Editing a minibinder against AmmeMemoRadiSam system protein A

Target, bacterial AmmeMemoRadiSam system protein A: MLNSVVLRIAKSAILSELDNKYIFDEKSVLSKFPFLKKDAAAFVTLKYNNDLRGCIGSIVAHRTLYDDIVYNAISAGFSDPRFEHIHVDELSNISLEVSVLSEPTILEYKDFEDLCEKVKPKVDGLILKHRAYHGTFLPQVWEQLPTPKLFLEHLSMKAGATPYIYVDHPTIYRFSVDAIEANFDEILPL

Starting binder: RRPEIIASFRVRIGNEEYRFIFYYDEDGDLRLMRFNLDDSMGSFKIYRITEEEAREIIRALRRLR

Predicted structure:
């Protein structure tokens, strides 16, 4: 279970964009929660009355978890091209979710049938790499592609290959996503 | 039975790259799958299409290549 501080960071970042006088103490937070200093990839999702309102995130860890949450929260609220900027009047109808991706690890498997038995629907994110072919599916893709066979075959096609690529034994990486969500008004800011 | 791919396109529209894949699924239904390769969310759409629609879309995509 993710620490609720990740929601507090995301909320505070959004509040600071809505009110330039709003300031929060990064040094105090990092001192109390050292795990935030590690590089990690995160998504920040905003929903308005349960409908998608903004979602921006990172697939590859490229900055500290703290920084990734701050920048992706601001981007989800103010730089998602599908949506207008968040307005203060919307906040009472907003829910905020932070999702953190684990470090990918190699999934060992014998063949396609064995791989289908090992992948975990609704849990696993997968990365396929083979020669110049590569593709990634986040765990949420299971909602559209609910069986291992569908998921893996479509992953190969996303990567630019065909489902027959599994005969060539591509490298498969597995990762997970841990998430915490709450109504914006219920989150204690930093 | 595995999906049978009949056409695949990688095209640039604006500053973003897309992959379009036309295939028959395991039930024999003709599908079009479209990926935005630069979208960090990895979002995609899968459409059921007719053969006539596939020919029209393929013709349009060839003009972009």
């Amino acid at each position: 279970m993710l620490n609720s501080v990740v929601l507090r960071i995301a909320k505070s970042a959004i509040l600071s964009e809505l009110d330039n006088k709003y300031i929060f103490d990064e040094k105090s937070v990092l001192s109390k929660f050292p795990f935030l200093k590690k590089d990690a990839a995160a998504f920040v999702t905003l929903k308005y009355n349960n409908d998608l309102r903004g979602c921006i995130g990172s697939i590859v860890a490229h900055r500290t978890l703290y920084d990734d949450i701050v920048y992706n929260a601001i981007s989800a609220g103010f730089s998602d091209p599908r949506f207008e900027h968040i307005h203060v009047d919307e906040l009472s109808n907003i829910s905020l979710e932070v999702s953190v991706l684990s470090e990918p690890t190699i999934l060992e498997y014998k063949d396609f049938e064995d791989l289908c038995e090992k992948v975990k629907p609704k849990v696993d994110g997968l990365i396929l790499k083979h020669r110049a072919y590569h593709g990634t599916f986040l765990p949420q893709v299971w909602e559209q592609l609910p069986t291992p066979k569908l998921f893996l075959e479509h992953l190969s096609m996303k990567a630019g290959a065909t489902p027959y690529i599994y005969v060539d034994h591509p490298t498969i990486y597995r990762f997970s996503v841990d998430a915490i969500e709450a109504n914006f008004d219920e989150i204690l800011p930093l | 039975r595995r999906p049978e791919i009949i056409a695949s396109f990688r095209v640039r529209i604006g500053n973003e790259e897309y992959r379009f894949i036309f295939y028959y699924d395991e039930d024999g239904d003709l599908r079009l799958m479209r990926f935005n390769l630069d979208d960090s969310m990895g979002s995609f759409k899968i459409y059921r299409i007719t053969e006539e629609e596939a020919r029209e879309i393929i013709r349009a995509l060839r003009r972009l290549r």

All structures and outcomes here were computed predictions, and none was confirmed by experiment.

1. The Ile5Thr, Tyr23Met, Glu26Lys and Leu37Tyr variant was dropped, with far weaker predicted binding than the starting design. It could not be placed reliably on the target. Originally, binder Ile5 and Tyr23 lay against target Met157, Tyr23 hydrogen-bonded to target His154, and binder Glu26 formed a salt bridge with target Lys149. Losing that hydrogen bond and reversing the charge were plausible causes, though neither was tested alone.

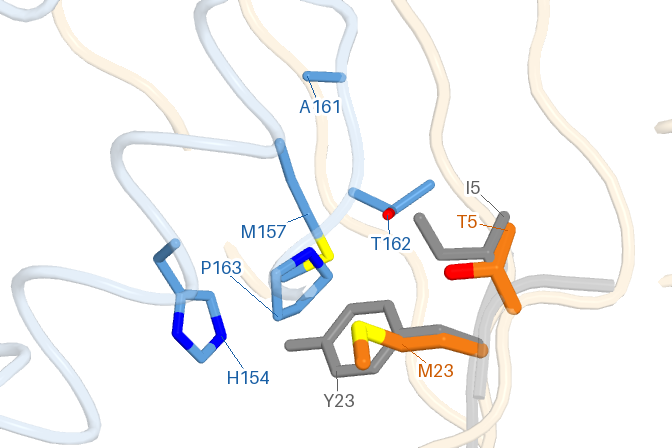
Ile5Thr and Tyr23Met laid onto the earlier pose near target His154 and Met157, with old side chains gray, new ones orange and target residues blue. Only one of the repeated predictions is pictured each time, with dashes for its possible hydrogen bonds; some don't hold up in repeat predictions, and the text doesn't count them.

2. After Pro3Thr, the binder showed a predicted gain in affinity and became the working design. In this loop, proline had rested against target Glu153 and Pro163. Threonine touched target Met157 and Pro163, and its backbone hydrogen-bonded to target Tyr164. Replacing proline frees a backbone NH and loosens the chain, which may have improved the fit despite the loss of binder Arg1's hydrogen bond to target Lys149.

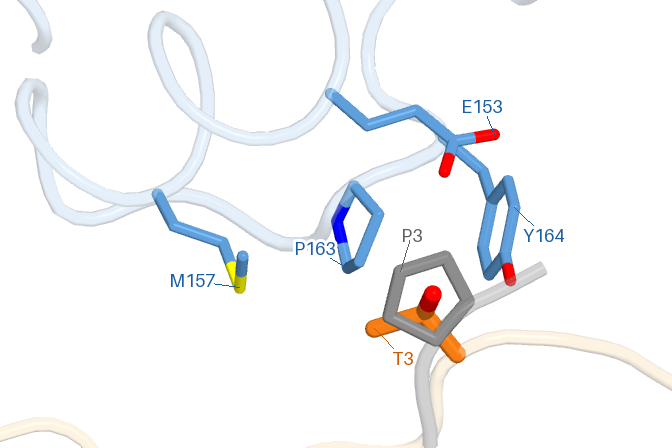
Pro3Thr beside target Glu153, Met157, Pro163 and Tyr164.

3. The Arg2Leu, Phe35Leu, Met41Phe and Phe44Pro variant was expected to bind more weakly than the working design. Binder Phe41 spread across target Phe43, Gly57, Ile59 and Leu138, but the smaller binder Leu35 lost target Phe137, and Pro44 lost target Leu145. Thinner packing from these two strands, with a proline ill suited to a sheet, may have outweighed the broader loop contact.

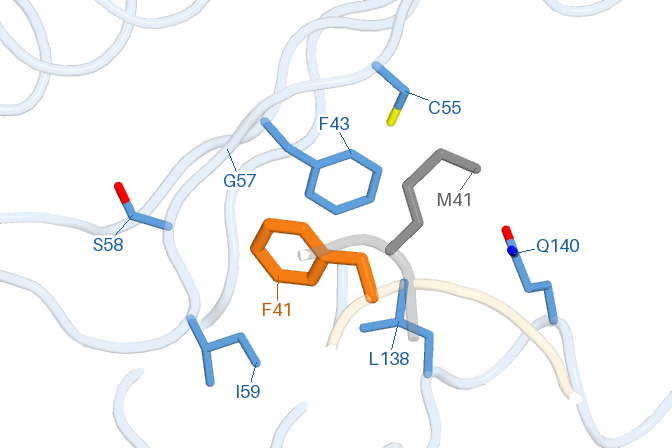
Met41Phe among target Phe43, Cys55, Ile59 and Leu138.

4. When Glu26Gln, Ser40Lys, Met41Asn and Phe44Trp were applied, predicted binding fell steeply, and no dependable complex emerged. Neutral glutamine could not preserve the salt bridge to target Lys149. Tryptophan may also have been too bulky where binder Phe44 had met target Phe137, Val141, Gln144 and Leu145, but without a reliable structure this remained conjecture.

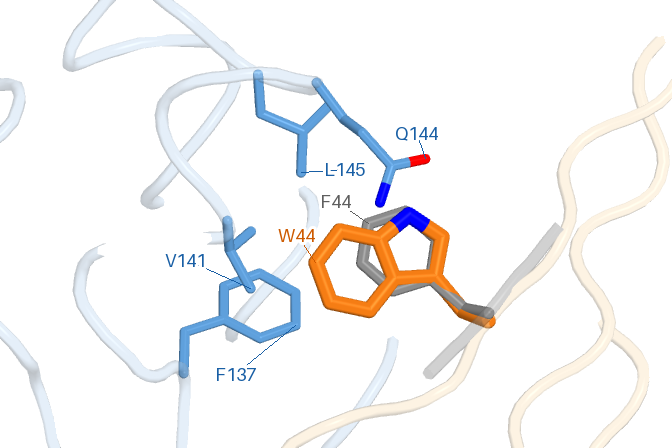
Phe44Trp laid onto the earlier pose beside target Phe137, Val141, Gln144 and Leu145.

5. Compared with the working design, the binder carrying Ile5Val, Ile21Val, Ser40Glu and Gly42Ser gained predicted affinity, and all four edits were carried forward. Both strand valines still touched target Met157. Loop positions 40 and 42 had only grazed the target; now Glu40 hydrogen-bonded to the backbone of target Ile59, while Ser42 bonded to the backbone of target Thr136 and Leu138 and lay against Phe137. Anchoring this loop probably helped, although no edit was isolated.

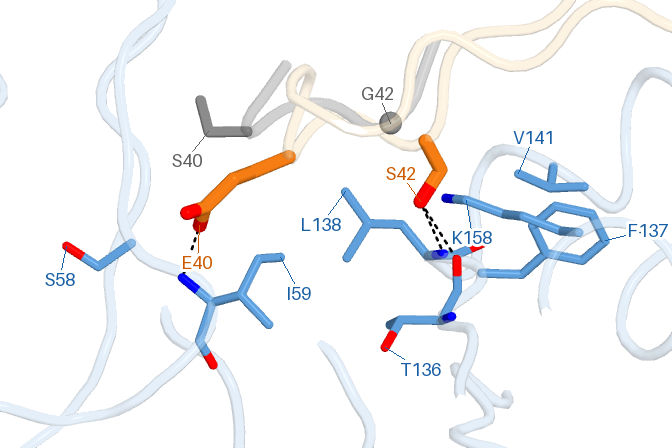
Ser40Glu and Gly42Ser near target Ile59, Thr136, Phe137 and Leu138.

6. The Arg31Lys, Glu40Leu, Met41Ala and Phe44Leu variant was discarded as a far weaker predicted binder. Its position on the target was uncertain. Leucine could not reproduce binder Glu40's side-chain hydrogen bond to target Ile59, and the smaller residues at 41 and 44 offered less nonpolar surface, so several supports may have weakened together. Binder Arg31 had made no lasting contact.

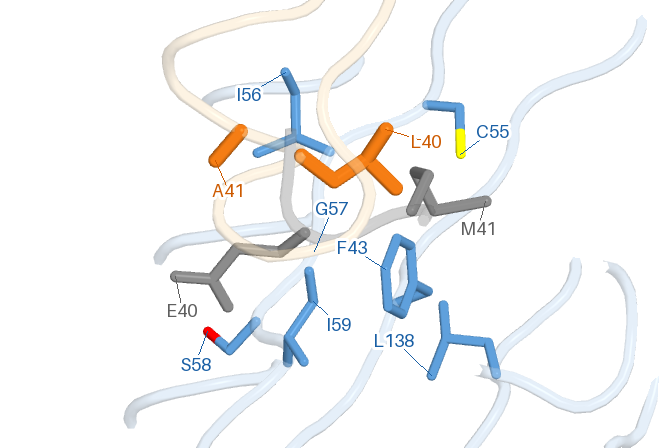
Glu40Leu and Met41Ala near target Phe43, Cys55 and Ile59.

7. After Met33Leu, Phe35Leu, Glu40Asn and Ser42Arg, the binder lost predicted affinity relative to the working design. Binder Leu33 added contact with target Met157, but Leu35 lost both that residue and target Phe137. The loop's hydrogen bonds from positions 40 and 42 also vanished. Arginine only skimmed the surface, suggesting that it was too long for the niche serine had occupied.

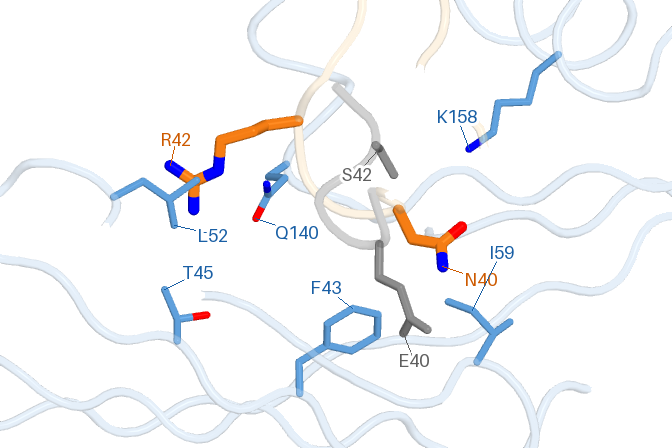
Ser42Arg and Glu40Asn near target Phe43, Ile59 and Gln140, with the old binder laid onto the new pose.

8. The Leu37Glu, Met41Ala, Phe44Leu and Ile57Leu variant was expected to hold the target more weakly than the working design. Binder Ala41 lost target Cys55, and Leu44 retained only target Phe137. Unedited binder Phe35 also slipped off target Phe137 and Met157, so looser packing across the sheet was a likely explanation. Neither Glu37 nor Leu57 of the binder made steady contact.

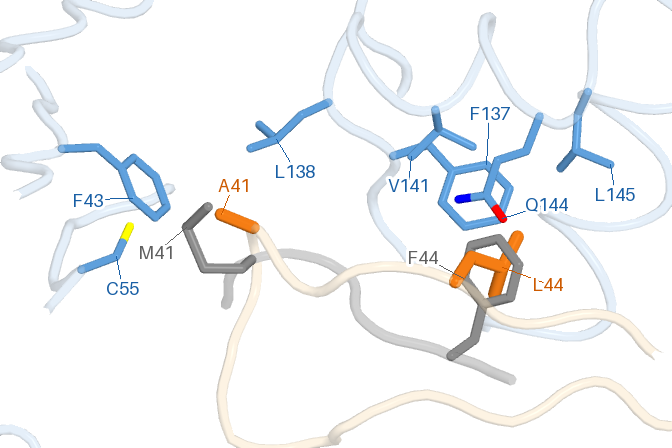
Phe44Leu and Met41Ala near target Phe43, Cys55, Phe137 and Leu145.

9. When Arg2Glu was applied, predicted binding stayed about flat, and the edit was not kept. Arginine in this terminal loop had merely brushed target Tyr164, and glutamate found no stable partner. Tolerance of a charge reversal suggested that this side chain contributed little.

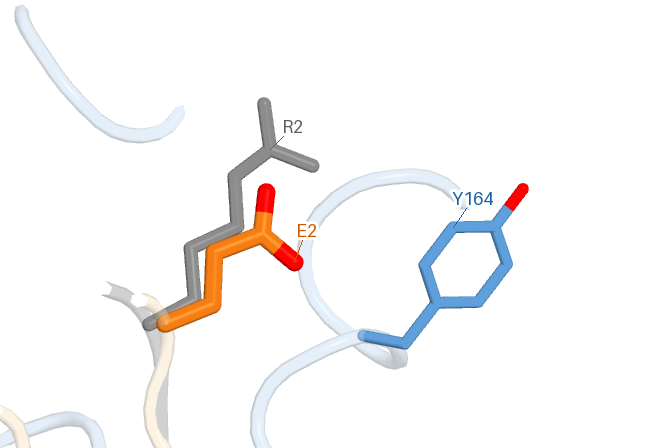
Arg2Glu beside target Tyr164.

10. Against the working design, the binder carrying Arg19Lys showed a large loss of predicted affinity. On the second strand, lysine kept the hydrogen bond to the backbone of target Lys158 but lost arginine's contact with target Gly160. Binder Ser42 also traded its contacts with target Phe137 and Leu138 for a bond to Lys158. Charge alone was apparently insufficient; arginine's broad, flat guanidinium group may have helped seat the sheet.

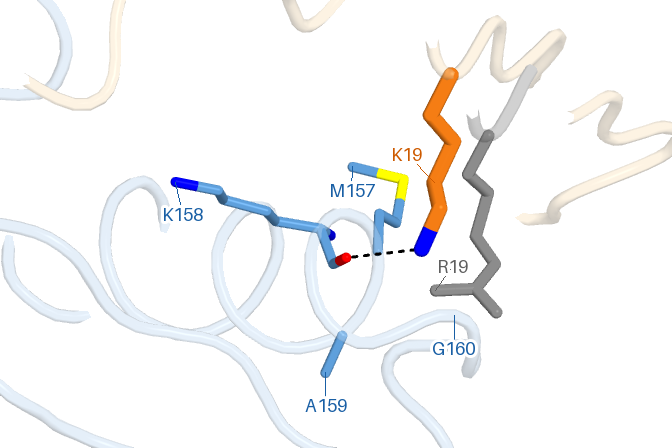
Arg19Lys beside target Met157, Lys158, Ala159 and Gly160.

11. The Met41Ala, Arg48Lys, Ala60Ile and Arg65Gln variant brought no clear gain or loss in predicted binding and was not adopted. Binder Ala41 gave up target Phe43 and Cys55 but kept its backbone hydrogen bond to target Gln140; the other edits lay outside the interface. The methionine side chain thus seemed dispensable, making Met41Ala an unlikely sole cause of the losses in rounds 6 and 8.

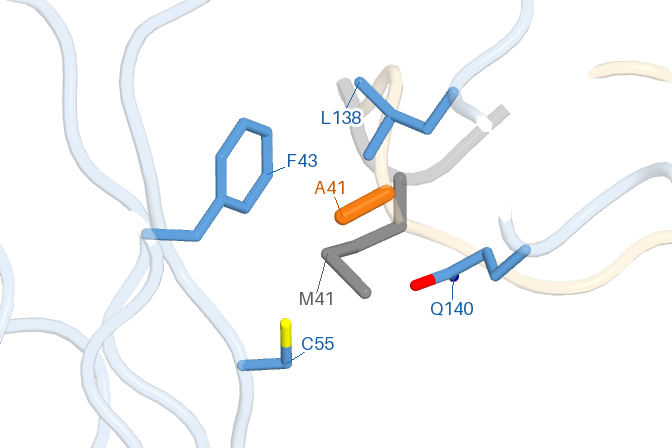
Met41Ala near target Phe43, Cys55, Leu138 and Gln140.

12. After Glu26Val, Phe35Tyr, Met41Ala and Ser42Thr, predicted affinity fell far below that of the working design. The salt bridge to target Lys149 disappeared. Binder Tyr35 left target Phe137 and hydrogen-bonded to target His154, which lost its bond with binder Tyr23. Despite retaining a hydroxyl, binder Thr42 made neither of serine's hydrogen bonds, perhaps because of its extra methyl group. New contacts from loop positions 39 and 40 evidently did not compensate.

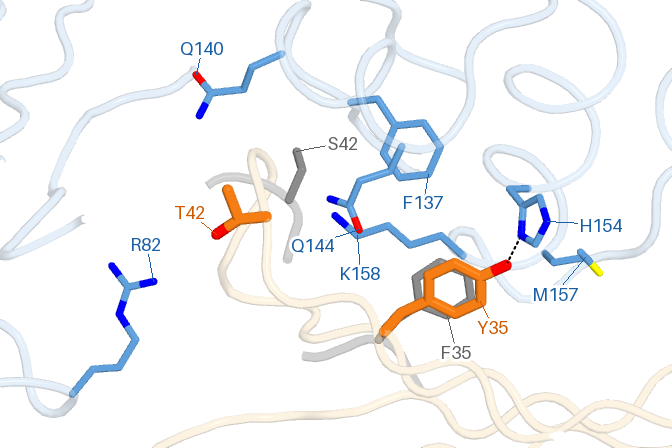
Phe35Tyr and Ser42Thr near target Phe137, Gln140, His154 and Met157.

13. The Val5Ile, Arg19Lys, Glu40Phe and Met41Tyr variant was expected to bind far more weakly than the working design. Position 5 kept its contacts, while binder Lys19 again missed target Gly160, and round 10 suggested that this edit could suffice for the loss. In the binder's loop, Phe40 exchanged a hydrogen bond for wider nonpolar contact, and Tyr41 scarcely reached the target.

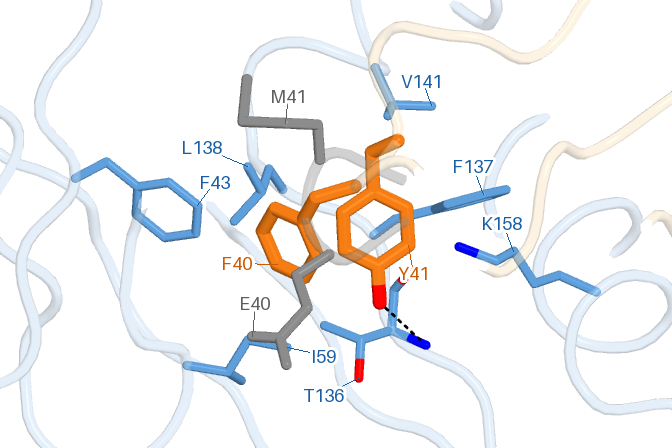
Met41Tyr and Glu40Phe near target Phe43, Ile59, Leu138 and Val141.

14. With Phe44Ile applied, predicted binding held roughly level, and the working design kept phenylalanine. Isoleucine still covered target Phe137 and Val141, lost target Leu145, and made a backbone hydrogen bond to target Gln144. An aromatic ring therefore seemed optional on this strand. Binder Ser42 lost its bond to target Thr136, possibly offset by a new salt bridge between binder Glu40 and target Lys158.

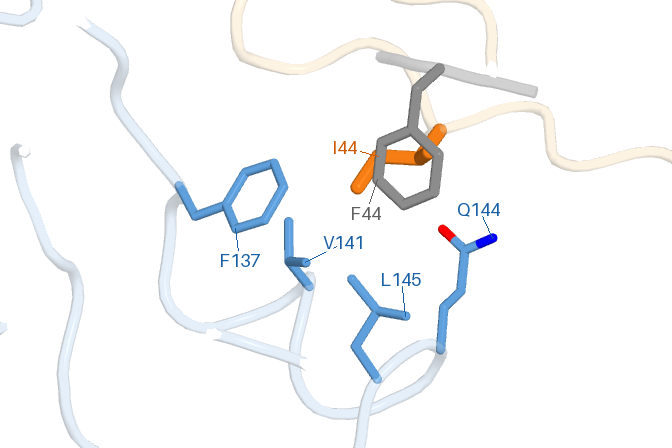
Phe44Ile beside target Phe137, Val141, Gln144 and Leu145.

15. Relative to the working design, the binder carrying Thr3Ser, Glu40Asp, Met41Ile and Phe44Tyr showed lower predicted affinity. Lacking threonine's methyl group, Ser3 bonded to target Glu153 but no longer rested on target Met157 and Pro163. Binder Asp40 and Tyr44 both engaged target Lys158, yet positions 40 and 42 lost their hydrogen bonds to the target backbone. The new polar contacts appeared to be poor substitutes.

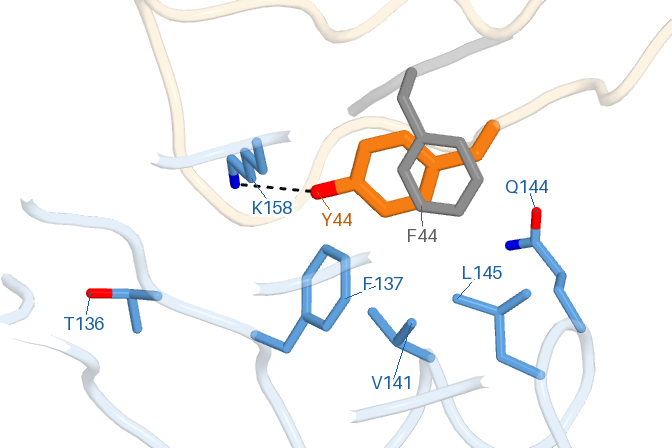
Phe44Tyr near target Phe137, Val141, Gln144 and Lys158.

16. The Glu26Asp, Phe35Gln, Leu37Val and Glu40Asp variant was set aside, with much weaker predicted binding. Binder Asp26 preserved the salt bridge to target Lys149, but the shortened Asp40 again missed the backbone of target Ile59. Binder Gln35 bonded to the backbone of target Lys158 while abandoning target Phe137 and Met157, nonpolar neighbours that probably suited a phenyl ring better than an amide.

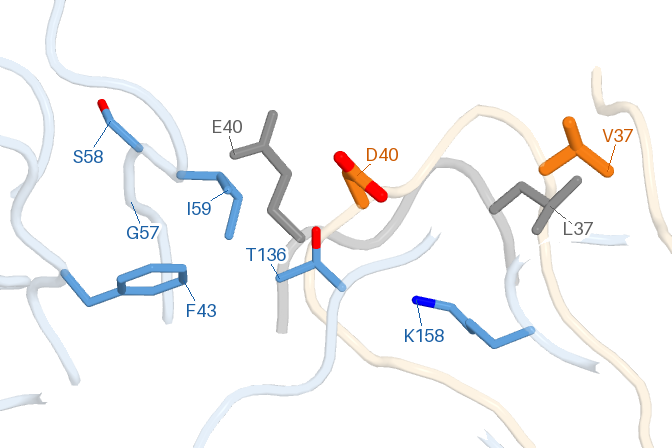
Glu40Asp and Leu37Val near target Phe43, Ile59 and Lys158.

17. After Arg19Tyr, Glu40Asp, Ser42Asp and Phe44Val, the binder showed a large predicted loss in affinity against the working design. Binder Tyr19 touched target Gly160 but lacked the bond to the backbone of target Lys158, the reverse of lysine's shortcoming. Binder Asp42 formed a salt bridge with that target lysine, but neither aspartate bonded to the target backbone, and binder Val44 made only glancing contact. Any of these changes could have contributed.

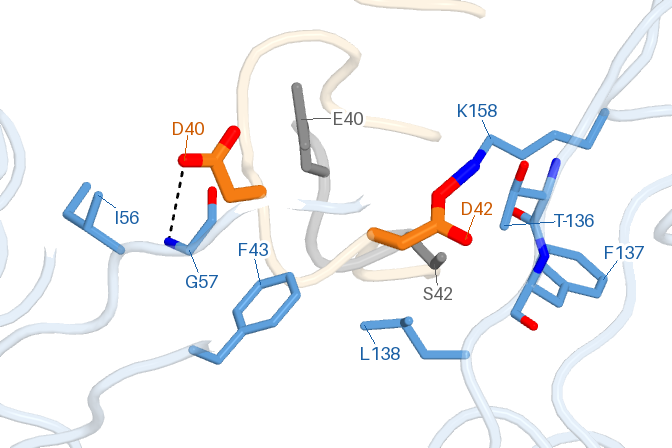
Ser42Asp and Glu40Asp near target Phe43, Phe137, Leu138 and Lys158.

The best design overall came from round 5 and carried Pro3Thr, Ile5Val, Ile21Val, Ser40Glu and Gly42Ser. Its interface was modelled with confidence, and it was predicted to bind better than the start.

Final binder: RRTEVIASFRVRIGNEEYRFVFYYDEDGDLRLMRFNLDDEMSSFKIYRITEEEAREIIRALRRLR

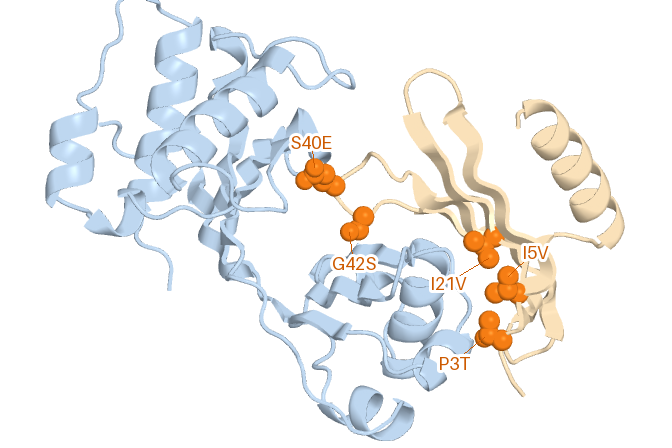
The final complex, with the target pale blue, the binder pale orange and side chains that differ from the start as orange spheres.

The predictions favored a largely nonpolar sheet face, with binder Val5, Val21, Tyr23, Met33 and Phe35 covering the target helix around His154 and Met157. Phe35 also reached target Phe137, and smaller or more polar replacements appeared only in losing combinations. Binder position 44 accepted phenylalanine or isoleucine against target Phe137 and Val141.

Around that face, they favored threonine over proline at binder position 3, the only gain traced to a single edit, and arginine at 19, which alone among the residues tried both bonded to target Lys158 and touched Gly160. An acidic residue at binder position 26 paired with target Lys149. In the binder's loop, long, polar Glu40 and small Ser42 supplied hydrogen bonds to the target backbone, whereas the side chains at 2 and 41 seemed to matter less.

The predictions argued most directly against lysine at binder position 19. With less certainty, because those edits came in groups, they also disfavored removing the acid at 26, replacing Phe35, shortening Glu40 or making it nonpolar, and enlarging Ser42.